# Substitutions in a minibinder against a Spongiibacteraceae monoacylglycerol lipase

Target lipase: MIHESSEFHNAQGDKIFQQSWLPDGPAKADVFIIHGLGEHSGRYSEIAHFLVERGYRAHALDHPGHGKSDGLRAYIDDFSIFTETVNDFIKRIQSQNDELPSYIIGHSMGGVITSNLLIDHPSLVAGAILSGPALATDEAVGPVQTFILKLIAKFFPKLPVFQLDANLICRNPAVVEEYLNDPLVYSGKIRARLLIEIVGAGERALQRAAEITLPMLMLHGEEDGLASVKGSQAMFAGISSEDKDIIIYPELFHEIFNEDSKRDIYDTVTNWLDNHCQTNN

Starting binder, 67 residues: MEYEDDDYVIFESDSVEDLILLASQFPGYIYFIRVDKKGNIYAYVFRRSGSKNFYHLDERRRRRRRR

Co-folded model of the target and the binder:
């Protein structure tokens, strides 16, 4: 296995950290891992190794404002900066490699980014997997609170306003502790502008879900207290894909790739990929 | 753990929304809804977690229905 890291500049001039995990032999497809809010691509090393063992190239970036990339921690002015940066990243890797099919695995905010990317660039990849996508955020916040938050986001966009409970990311307390102690993780309050941008992008993706026609797999923990399973259910119902699956895992929290049953879930991911990609050997 | 398990129940419907609603009746089970390329809409309910090759379930379902 070969592990590489490098950087590129997005359209805003931000330095964006990227990394790849490559098999020694031939590859079946390229798999792009799109991390969630406050975290970074380094937290996906285990699933990336698992993908490589199954003959996949794994690629990931750190979003603007995340991990080793430039920007104010966990902040963006416009959600399209996330989707534009991921689009550039994928196209750069595709241009450097053979013409294998590409797939996305998007977790949480990365699932929202992926959904909007598929709407905006329907020919970019061959299929996608969403893990706990943060698509259903409006049922926790009433219309008065949403209006107040929009005013705060307009006038004080960088104001930290909403604390996620880190104990809800995973049932394994060691995972929660590692998350809170990771110097590349932002576990503070979500800033007002980013929160409104995520909510708006989730609404956009659900509203335009019928424009998505490629193969899709949605994975969600039944007890996810950070991103309601209703978001995955709504996306699953709304997409026009002829080939679509949703799996709801009992008892699991938000970060299903870090739950104790993670290797079974990795098998599910790689079995889905095997069934959708064409082997050129 | 990779585990081939016959211990599941199948539900079919004309509506994805019906199978989404049905999920609330199976807390504590793996709940998997598929829409296949032929337009069939069905759900599998498994009693326990574990690795599954979900693409072989369609063949098992068809063989069971033929009987």
């Amino acid at each position: 296995m070969i592990h590489e890291s490098s950087e590129f500049h997005n359209a805003q001039g931000d330095k964006i950290f990227q990394q790849s995990w490559l098999p020694d032999g031939p590859a079946k497809a390229d798999v792009f891992i799109i991390h969630g809010l406050g975290e970074h691509s380094g937290r996906y090393s285990e699933i990336a190794h698992f993908l490589v063992e199954r003959g996949y190239r794994a690629h990931a970036l750190d979003h603007p404002g995340h991990g080793k990339s430039d920007g104010l921690r966990a902040y963006i002015d416009d959600f399209s900066i996330f989707t534009e940066t991921v689009n550039d990243f994928i196209k750069r890797i595709q241009s450097q490699n053979d013409e294998l099919p590409s797939y996305i695995i998007g977790h949480s905010m990365g699932g929202v980014i992926t959904s909007n990317l598929l709407i905006d660039h329907p020919s970019l990849v061959a299929g996608a997997i969403l893990s706990g996508p943060a698509l259903a955020t409006d049922e926790a916040v009433g219309p008065v609170q949403t209006f107040i938050l929009k005013l705060i986001a307009k006038f004080f966009p960088k104001l930290p306003v909403f604390q996620l409970d880190a104990n809800l990311i995973c049932r394994n307390p060691a995972v929660v502790e590692e998350y809170l102690n990771d110097p590349l993780v932002y576990s503070g309050k979500i800033r007002a502008r980013l929160l409104i941008e995520i909510v708006g992008a989730g609404e956009r993706a659900l509203q335009r879900a019928a424009e998505i026609t490629l193969p899709m797999l949605m994975l969600h923990g039944e007890e996810d207290g950070l991103a309601s399973v209703k978001g995955s259910q709504a996306m699953f119902a709304g997409i026009s894909s002829e080939d679509k699956d949703i799996i709801i895992y009992p008892e699991l929290f938000h970060e299903i790739f870090n739950e104790d049953s993670k290797r079974d879930i990795y098998d599910t991911v790689t079995n889905w990929l095997d069934n959708h990609c064409q082997t050129n050997n | 753990m990779e585990y081939e398990d016959d211990d599941y129940v199948i539900f079919e419907s004309d509506s994805v929304e019906d199978l989404i609603l049905l999920a609330s009746q199976f807390p504590g089970y793996i709940y998997f809804i598929r829409v296949d390329k032929k337009g069939n809409i069905y759900a599998y309910v498994f009693r326990r977690s574990g690795s599954k090759n979900f693409y072989h379930l369609d063949e098992r379902r068809r063989r069971r229905r033929r009987r």

The site lay toward the target's C-terminus, on the strand running from D243 to Y249 and its neighboring helices and loops. Binder Y31, I33 and V35 paired with that strand through backbone hydrogen bonds, and binder R34 formed a salt bridge with target D245. The binder's first helix met target Q233, F236 and A237, while its second helix and the preceding loop lay along target residues 264 to 275. Throughout, residues numbered above 200 are the target's and the rest are the binder's.

All structures and binding changes came from computation, and none was measured in the lab. Each step modified the incumbent, the best design up to that point.

## Step 1: G28V/N53Q/Y55F

Binder G28 grazed target E222 and P250, and N53 grazed N271. Y55 hydrogen-bonded to D245 and W272 and rested against W272 and N275. The predicted effect of G28V/N53Q/Y55F was to weaken binding greatly, and the starting design stayed.

No reliable pose emerged. Losing the tyrosine hydroxyl or the glycine's backbone freedom could have mattered, but the three substitutions could not be separated.

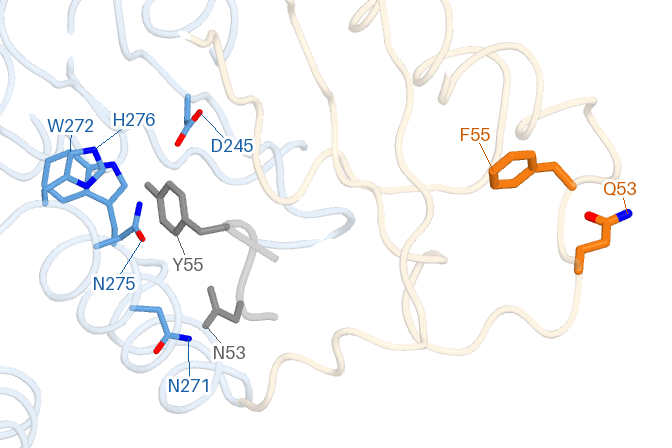
Y55F and N53Q overlaid on the earlier pose near target D245, N271 and W272, with old side chains gray, new ones orange and target residues blue. Only one of the repeated predictions is pictured each time, with dashes for its possible hydrogen bonds; some don't hold up in repeat predictions, and the text doesn't count them.

## Step 2: E2L/I20Y/Y55R

Binder E2 had no persistent target contact, I20 leaned on target Q233, and Y55 engaged D245, W272 and N275. Following E2L/I20Y/Y55R, the binder was predicted to bind far more weakly, and the variant was dropped.

Its placement was uncertain. Tyrosine may have been too bulky at 20, or arrogate a poor substitute for the ring at 55 in the case of arginine; neither was tested alone.

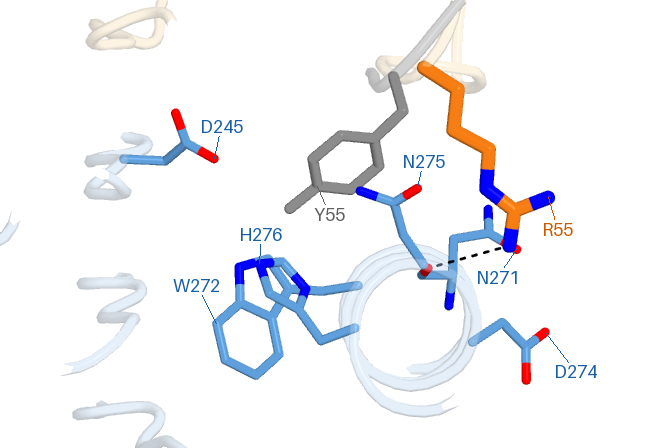
Y55R beside target D245, W272 and N275.

## Step 3: Y29K

Binder Y29, in a loop, only brushed target I248 and P250. Modeling suggested that Y29K loosened binding severely, so the incumbent stood.

The variant had no dependable pose, which such light contacts did not explain. The ring may have supported the binder's own loop on its way into the pairing strand.

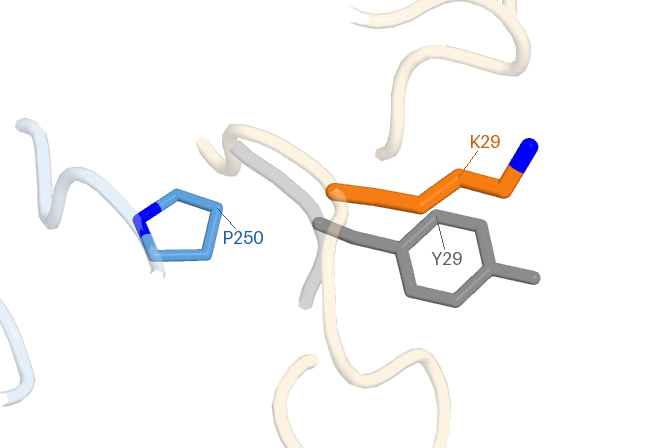
Y29K near target P250.

## Step 4: V16F/I20K/Y31L

Binder V16 sat against target F236 and A237, and I20 against Q233. Y31 lay on I248 and hydrogen-bonded to it, backbone to backbone. The V16F/I20K/Y31L variant was computed to associate much less readily than the incumbent and was discarded.

It could not be placed with confidence. Added bulk, a new charge and a lost ring were all possible causes.

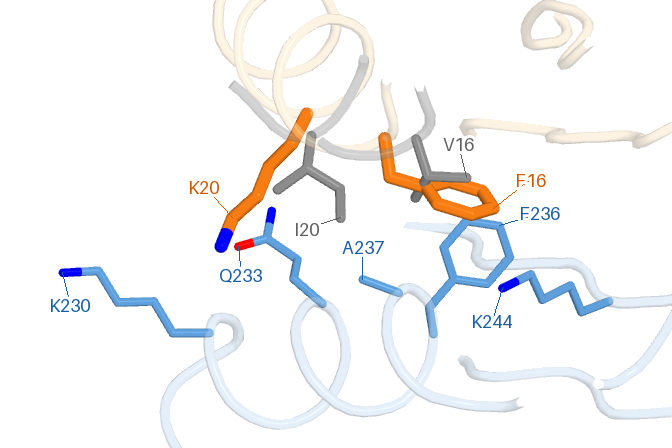
V16F and I20K overlaid on the earlier pose, facing target Q233, F236 and A237.

## Step 5: Y31L

This step isolated the substitution at binder Y31, the strand partner of target I248. In predicted binding, the Y31L variant was heavily impaired, and it was set aside.

Again no trustworthy pose appeared, so Y31L alone could have accounted for step 4. Leucine can make the same backbone hydrogen bonds, which pointed to the side chain: tyrosine favors strands more and may have steadied this one.

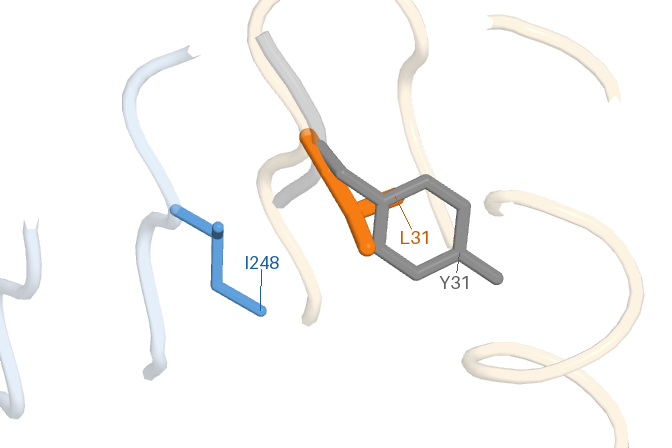
Y31L next to target I248.

## Step 6: I30Q

Binder I30, just ahead of the pairing strand, rested on target P250. Upon I30Q, the complex was predicted to form more readily, and this variant became the incumbent.

Q30 reached Y249 as well as P250. Elsewhere, Y31 gained a hydrogen bond to Q233 and S49 met P250, while Y55 lost its hydrogen bond to W272 and its packing on N275. A longer side chain with a polar tip probably suited this partly exposed strand end better than branched isoleucine.

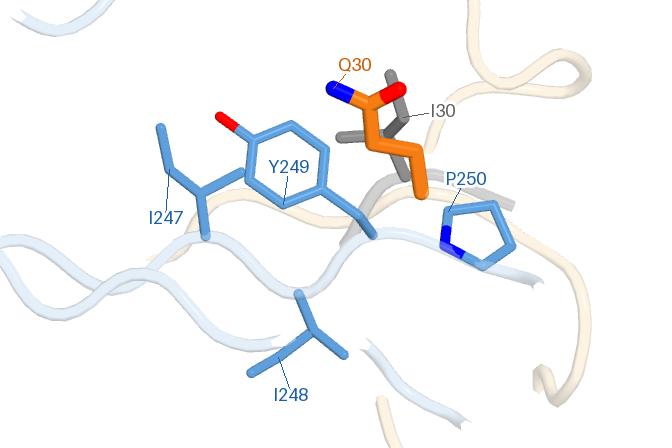
I30Q beside target I247, I248, Y249 and P250.

## Step 7: V16I

Binder V16 fitted against F236 and A237 on a target helix. What V16I did to predicted binding was weaken it sharply, and the I30Q design remained the incumbent.

The variant found no convincing pose. Isoleucine adds only one carbon, so the space between the helices may already have been full.

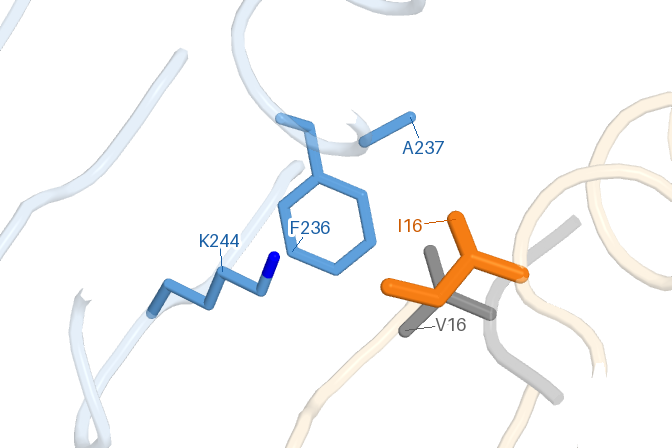
V16I facing target F236, A237 and K244.

## Step 8: E17I/I20Q/Q30I

Binder E17 skimmed target A237, I20 lay against Q233 and F236, and Q30 against Y249 and P250. Following E17I/I20Q/Q30I, expected binding was much weaker, and the variant was rejected.

No pose was well supported. Q30I undid the gain of step 6, but the starting design had docked with isoleucine there, so the helix substitutions probably contributed too.

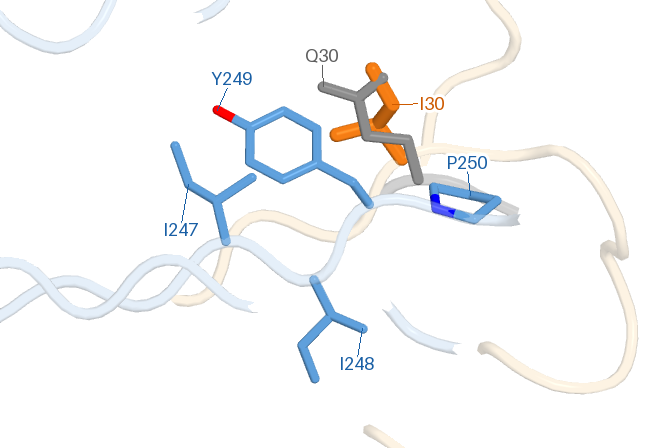
Q30I beside target I247, Y249 and P250.

## Step 9: K52V

Binder K52, in the loop before the second helix, made only glancing contact with target T268. The modeled complex suggested that K52V tightened binding greatly, and the variant took over as incumbent.

V52 packed against I247, and its backbone hydrogen-bonded to T268 and N271. Q30 also reached I247, and S51 engaged D267. Y31 gave up its hydrogen bond to Q233 and its packing on I248, and S49 left P250. A compact nonpolar side chain likely covered I247 better than flexible, charged lysine, seating the loop against the target helix.

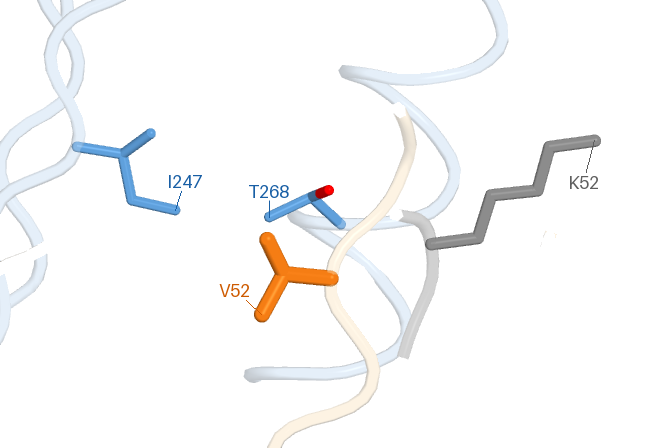
K52V near target I247 and T268, with the old binder overlaid on the new pose.

## Step 10: V35T

Binder V35 paired with the backbone of target K244 and also packed against that residue. The V35T variant was predicted to associate far less readily than the incumbent, which was retained.

The docking became unreliable. Threonine has nearly valine's shape but swaps a methyl for a hydroxyl, so this position apparently needed a fully nonpolar side chain.

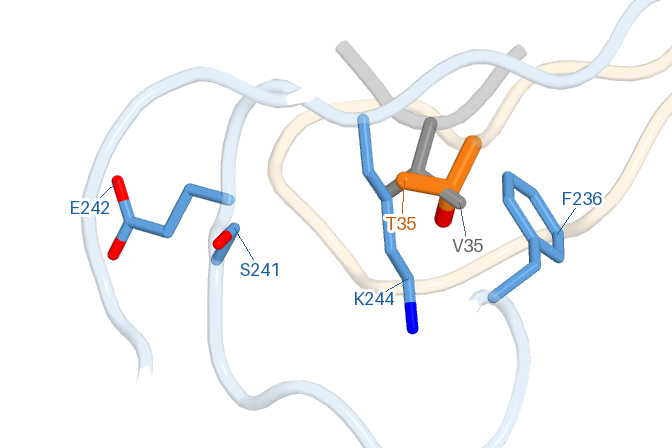
V35T among target F236, S241, E242 and K244.

## Step 11: F32L/K38E/S51P

Binder F32 lay across target D245 and I247, and K38 had no lasting target contact. S51 touched D264 and D267, hydrogen-bonding to the latter. Computed binding improved in the F32L/K38E/S51P variant, and all three substitutions were carried forward.

L32 kept only I247, P51 kept only D264, and E38 stayed clear of the target. V52 now packed on T268 but lost its backbone hydrogen bond to N271, which instead bonded to N53 and the F54 backbone. Proline may have stiffened the loop and leucine may have eased crowding, but no single substitution could be credited.

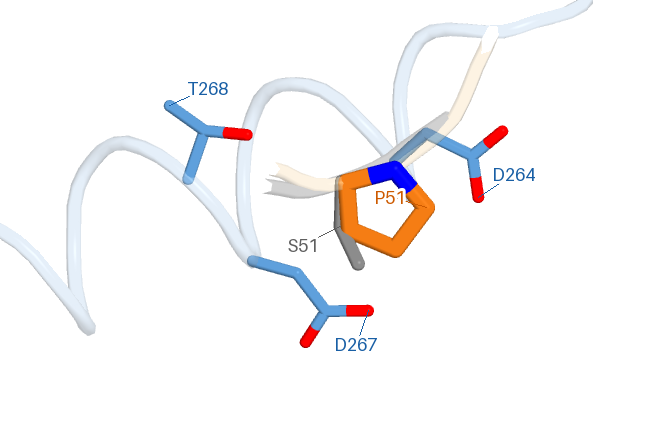
S51P beside target D264, D267 and T268.

## Step 12: N53D

Binder N53 hydrogen-bonded to target N271. Upon N53D, the modeled complex formed about as readily as before, so the incumbent kept N53.

D53 preserved the hydrogen bond, suggesting that either side chain could serve as an acceptor. Y55 gained packing on D274 and hydrogen bonds to the D274 and N275 backbones, with no evident benefit.

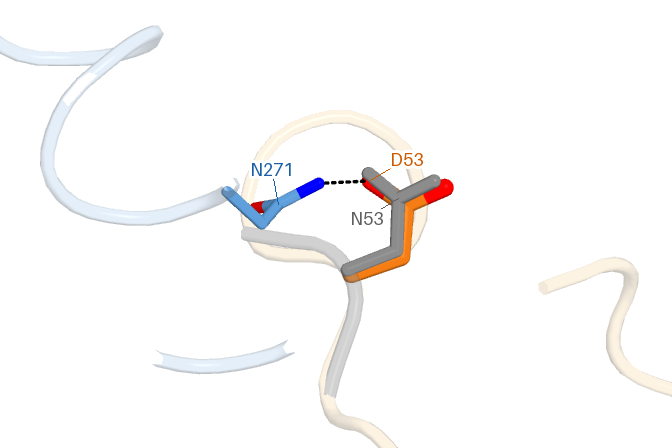
N53D next to target N271.

## Step 13: V9I

Binder V9, in the second strand, had no regular contact with the target. V9I left predicted binding essentially as it was and was not adopted.

I9 also stayed off the interface. The fold presumably had room for a slightly larger strand-favoring residue.

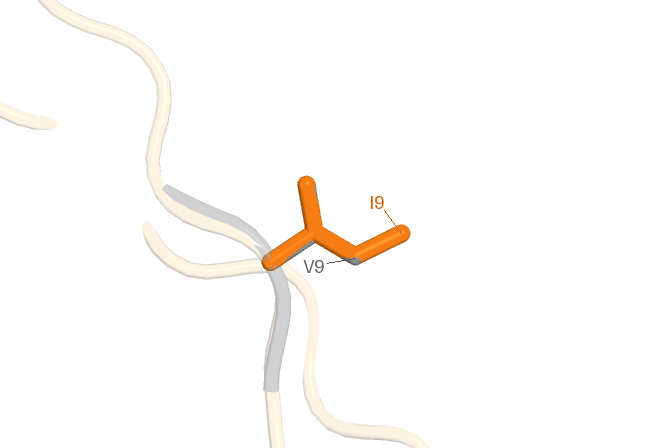
V9I, with no target residue close enough to draw.

## Step 14: S24E

Binder S24, in the first helix, made no consistent target contact. Following S24E, the binder was expected to bind about as strongly as before, and the incumbent was unchanged.

E24 found no target partner either, which probably explained why the added charge mattered so little.

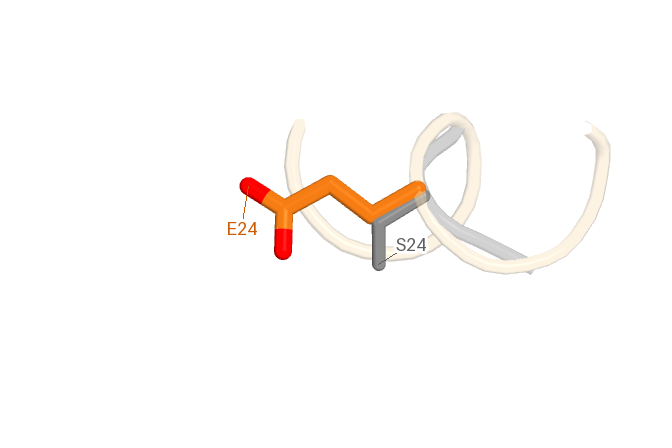
S24E, with no target residue within drawing range.

## Step 15: I20S/D36R/F54L

Binder I20 rested on target Q233, and D36 lightly touched E242. F54 nestled among D245, T268, N271 and W272, its backbone hydrogen-bonded to N271. Modeling indicated that I20S/D36R/F54L loosened binding drastically, and the variant was abandoned.

No credible pose remained. Shrinking two packing residues plausibly removed buried surface on both sides of the strand, though the charge reversal at 36 could also have contributed.

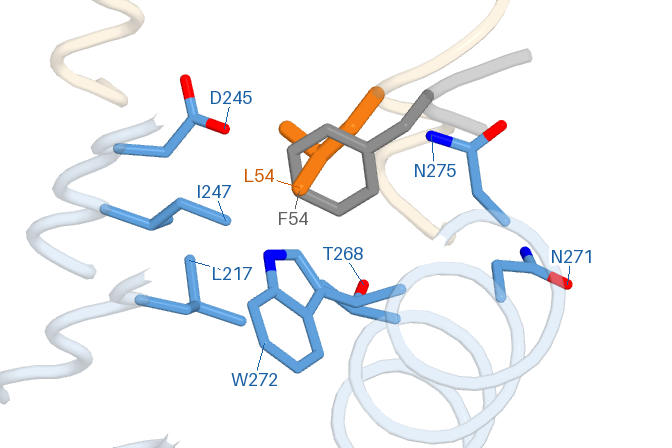
F54L among target D245, I247, T268, N271 and W272.

## Step 16: Q30R

Binder Q30 lay against target I247, Y249 and P250. The Q30R variant was computed to associate less readily than the incumbent, so glutamine stayed.

R30 touched the same residues, but hydrogen bonds shifted elsewhere. Those from the G28 backbone to E222, and from N53 and the F54 backbone to N271, disappeared. The G50 and V52 backbones bonded to D264 and N271 respectively, and P51 met D267. Arginine's extra length or charge may have nudged the neighboring loops into a less favorable fit.

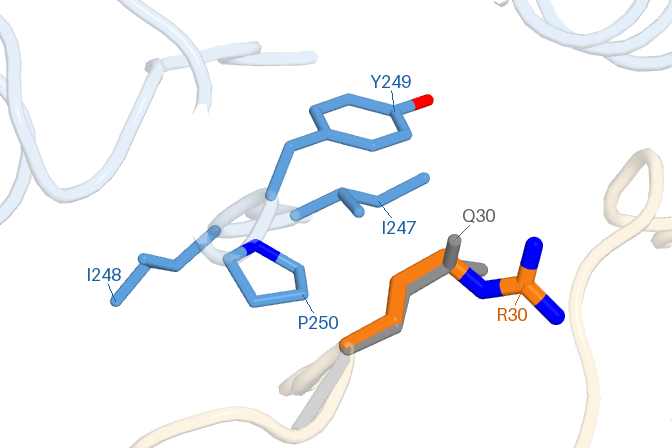
Q30R beside target I247, Y249 and P250.

## Step 17: V16T/Q30R/F54M

Binder V16 contacted target F236 and A237, and Q30 contacted I247, Y249 and P250. F54 sat among D245, T268, N271 and W272. Predicted binding of the V16T/Q30R/F54M variant was badly impaired, and the incumbent held.

T16 kept only F236, while R30 kept glutamine's partners. M54 touched D245, I247 and W272 but lost T268 and N271, and N53 also let go of N271. New contacts from Y31 to Q233, L32 to D245 and P51 to D267 did not compensate. The decline exceeded that of Q30R alone, implicating V16T, F54M or both.

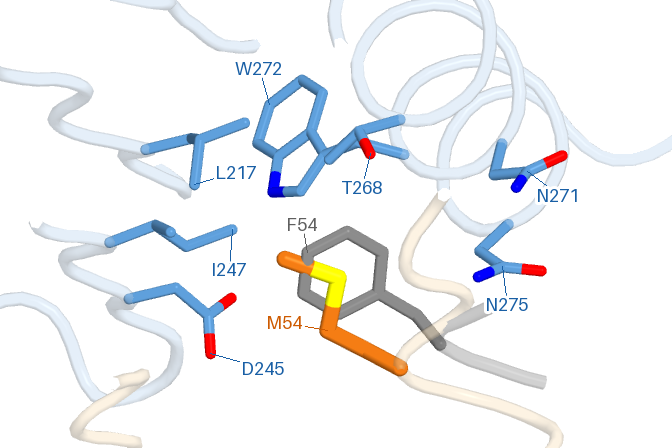
F54M among target D245, I247, T268, N271 and W272.

## The resulting design

The best design was the one from step 11, carrying I30Q/F32L/K38E/S51P/K52V. It had a confidently modeled interface and was predicted to bind far better than the starting design.

Final binder: MEYEDDDYVIFESDSVEDLILLASQFPGYQYLIRVDKEGNIYAYVFRRSGPVNFYHLDERRRRRRRR

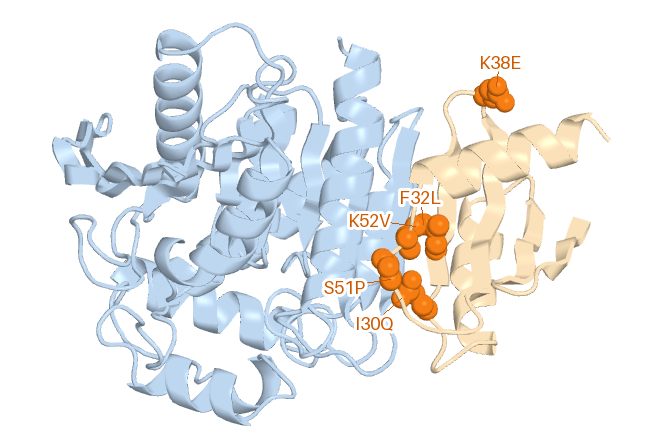
The whole final complex, with the target pale blue, the binder pale orange and side chains that differ from the start as orange spheres.

## What the predictions favored at this site

The core of the interface was a paired strand, with binder Y31, I33 and V35 bonded to the backbones of target I248, I246 and K244. The predictions favored tyrosine over leucine at 31 and valine over threonine at 35. I33 on F236 and the R34 salt bridge to D245 persisted but were never varied.

On one flank, target F236 and A237 appeared to want a small nonpolar residue at binder 16, where even isoleucine was disfavored. On the other, target I247 was best covered by compact V52, whose backbone bonded to T268, and by neutral, polar Q30, which outperformed both isoleucine and arginine. L32 and P51 were favored only as a package with E38. Asparagine and aspartate at 53 served target N271 about equally well.

The predictions also supported keeping I20 against Q233 and aromatic F54 against T268, N271 and W272, though these were only ever replaced alongside other residues. The clearest things to avoid were extra bulk at 16, a hydroxyl at 35, leucine at 31 and positive charge at 29, 30 or 52.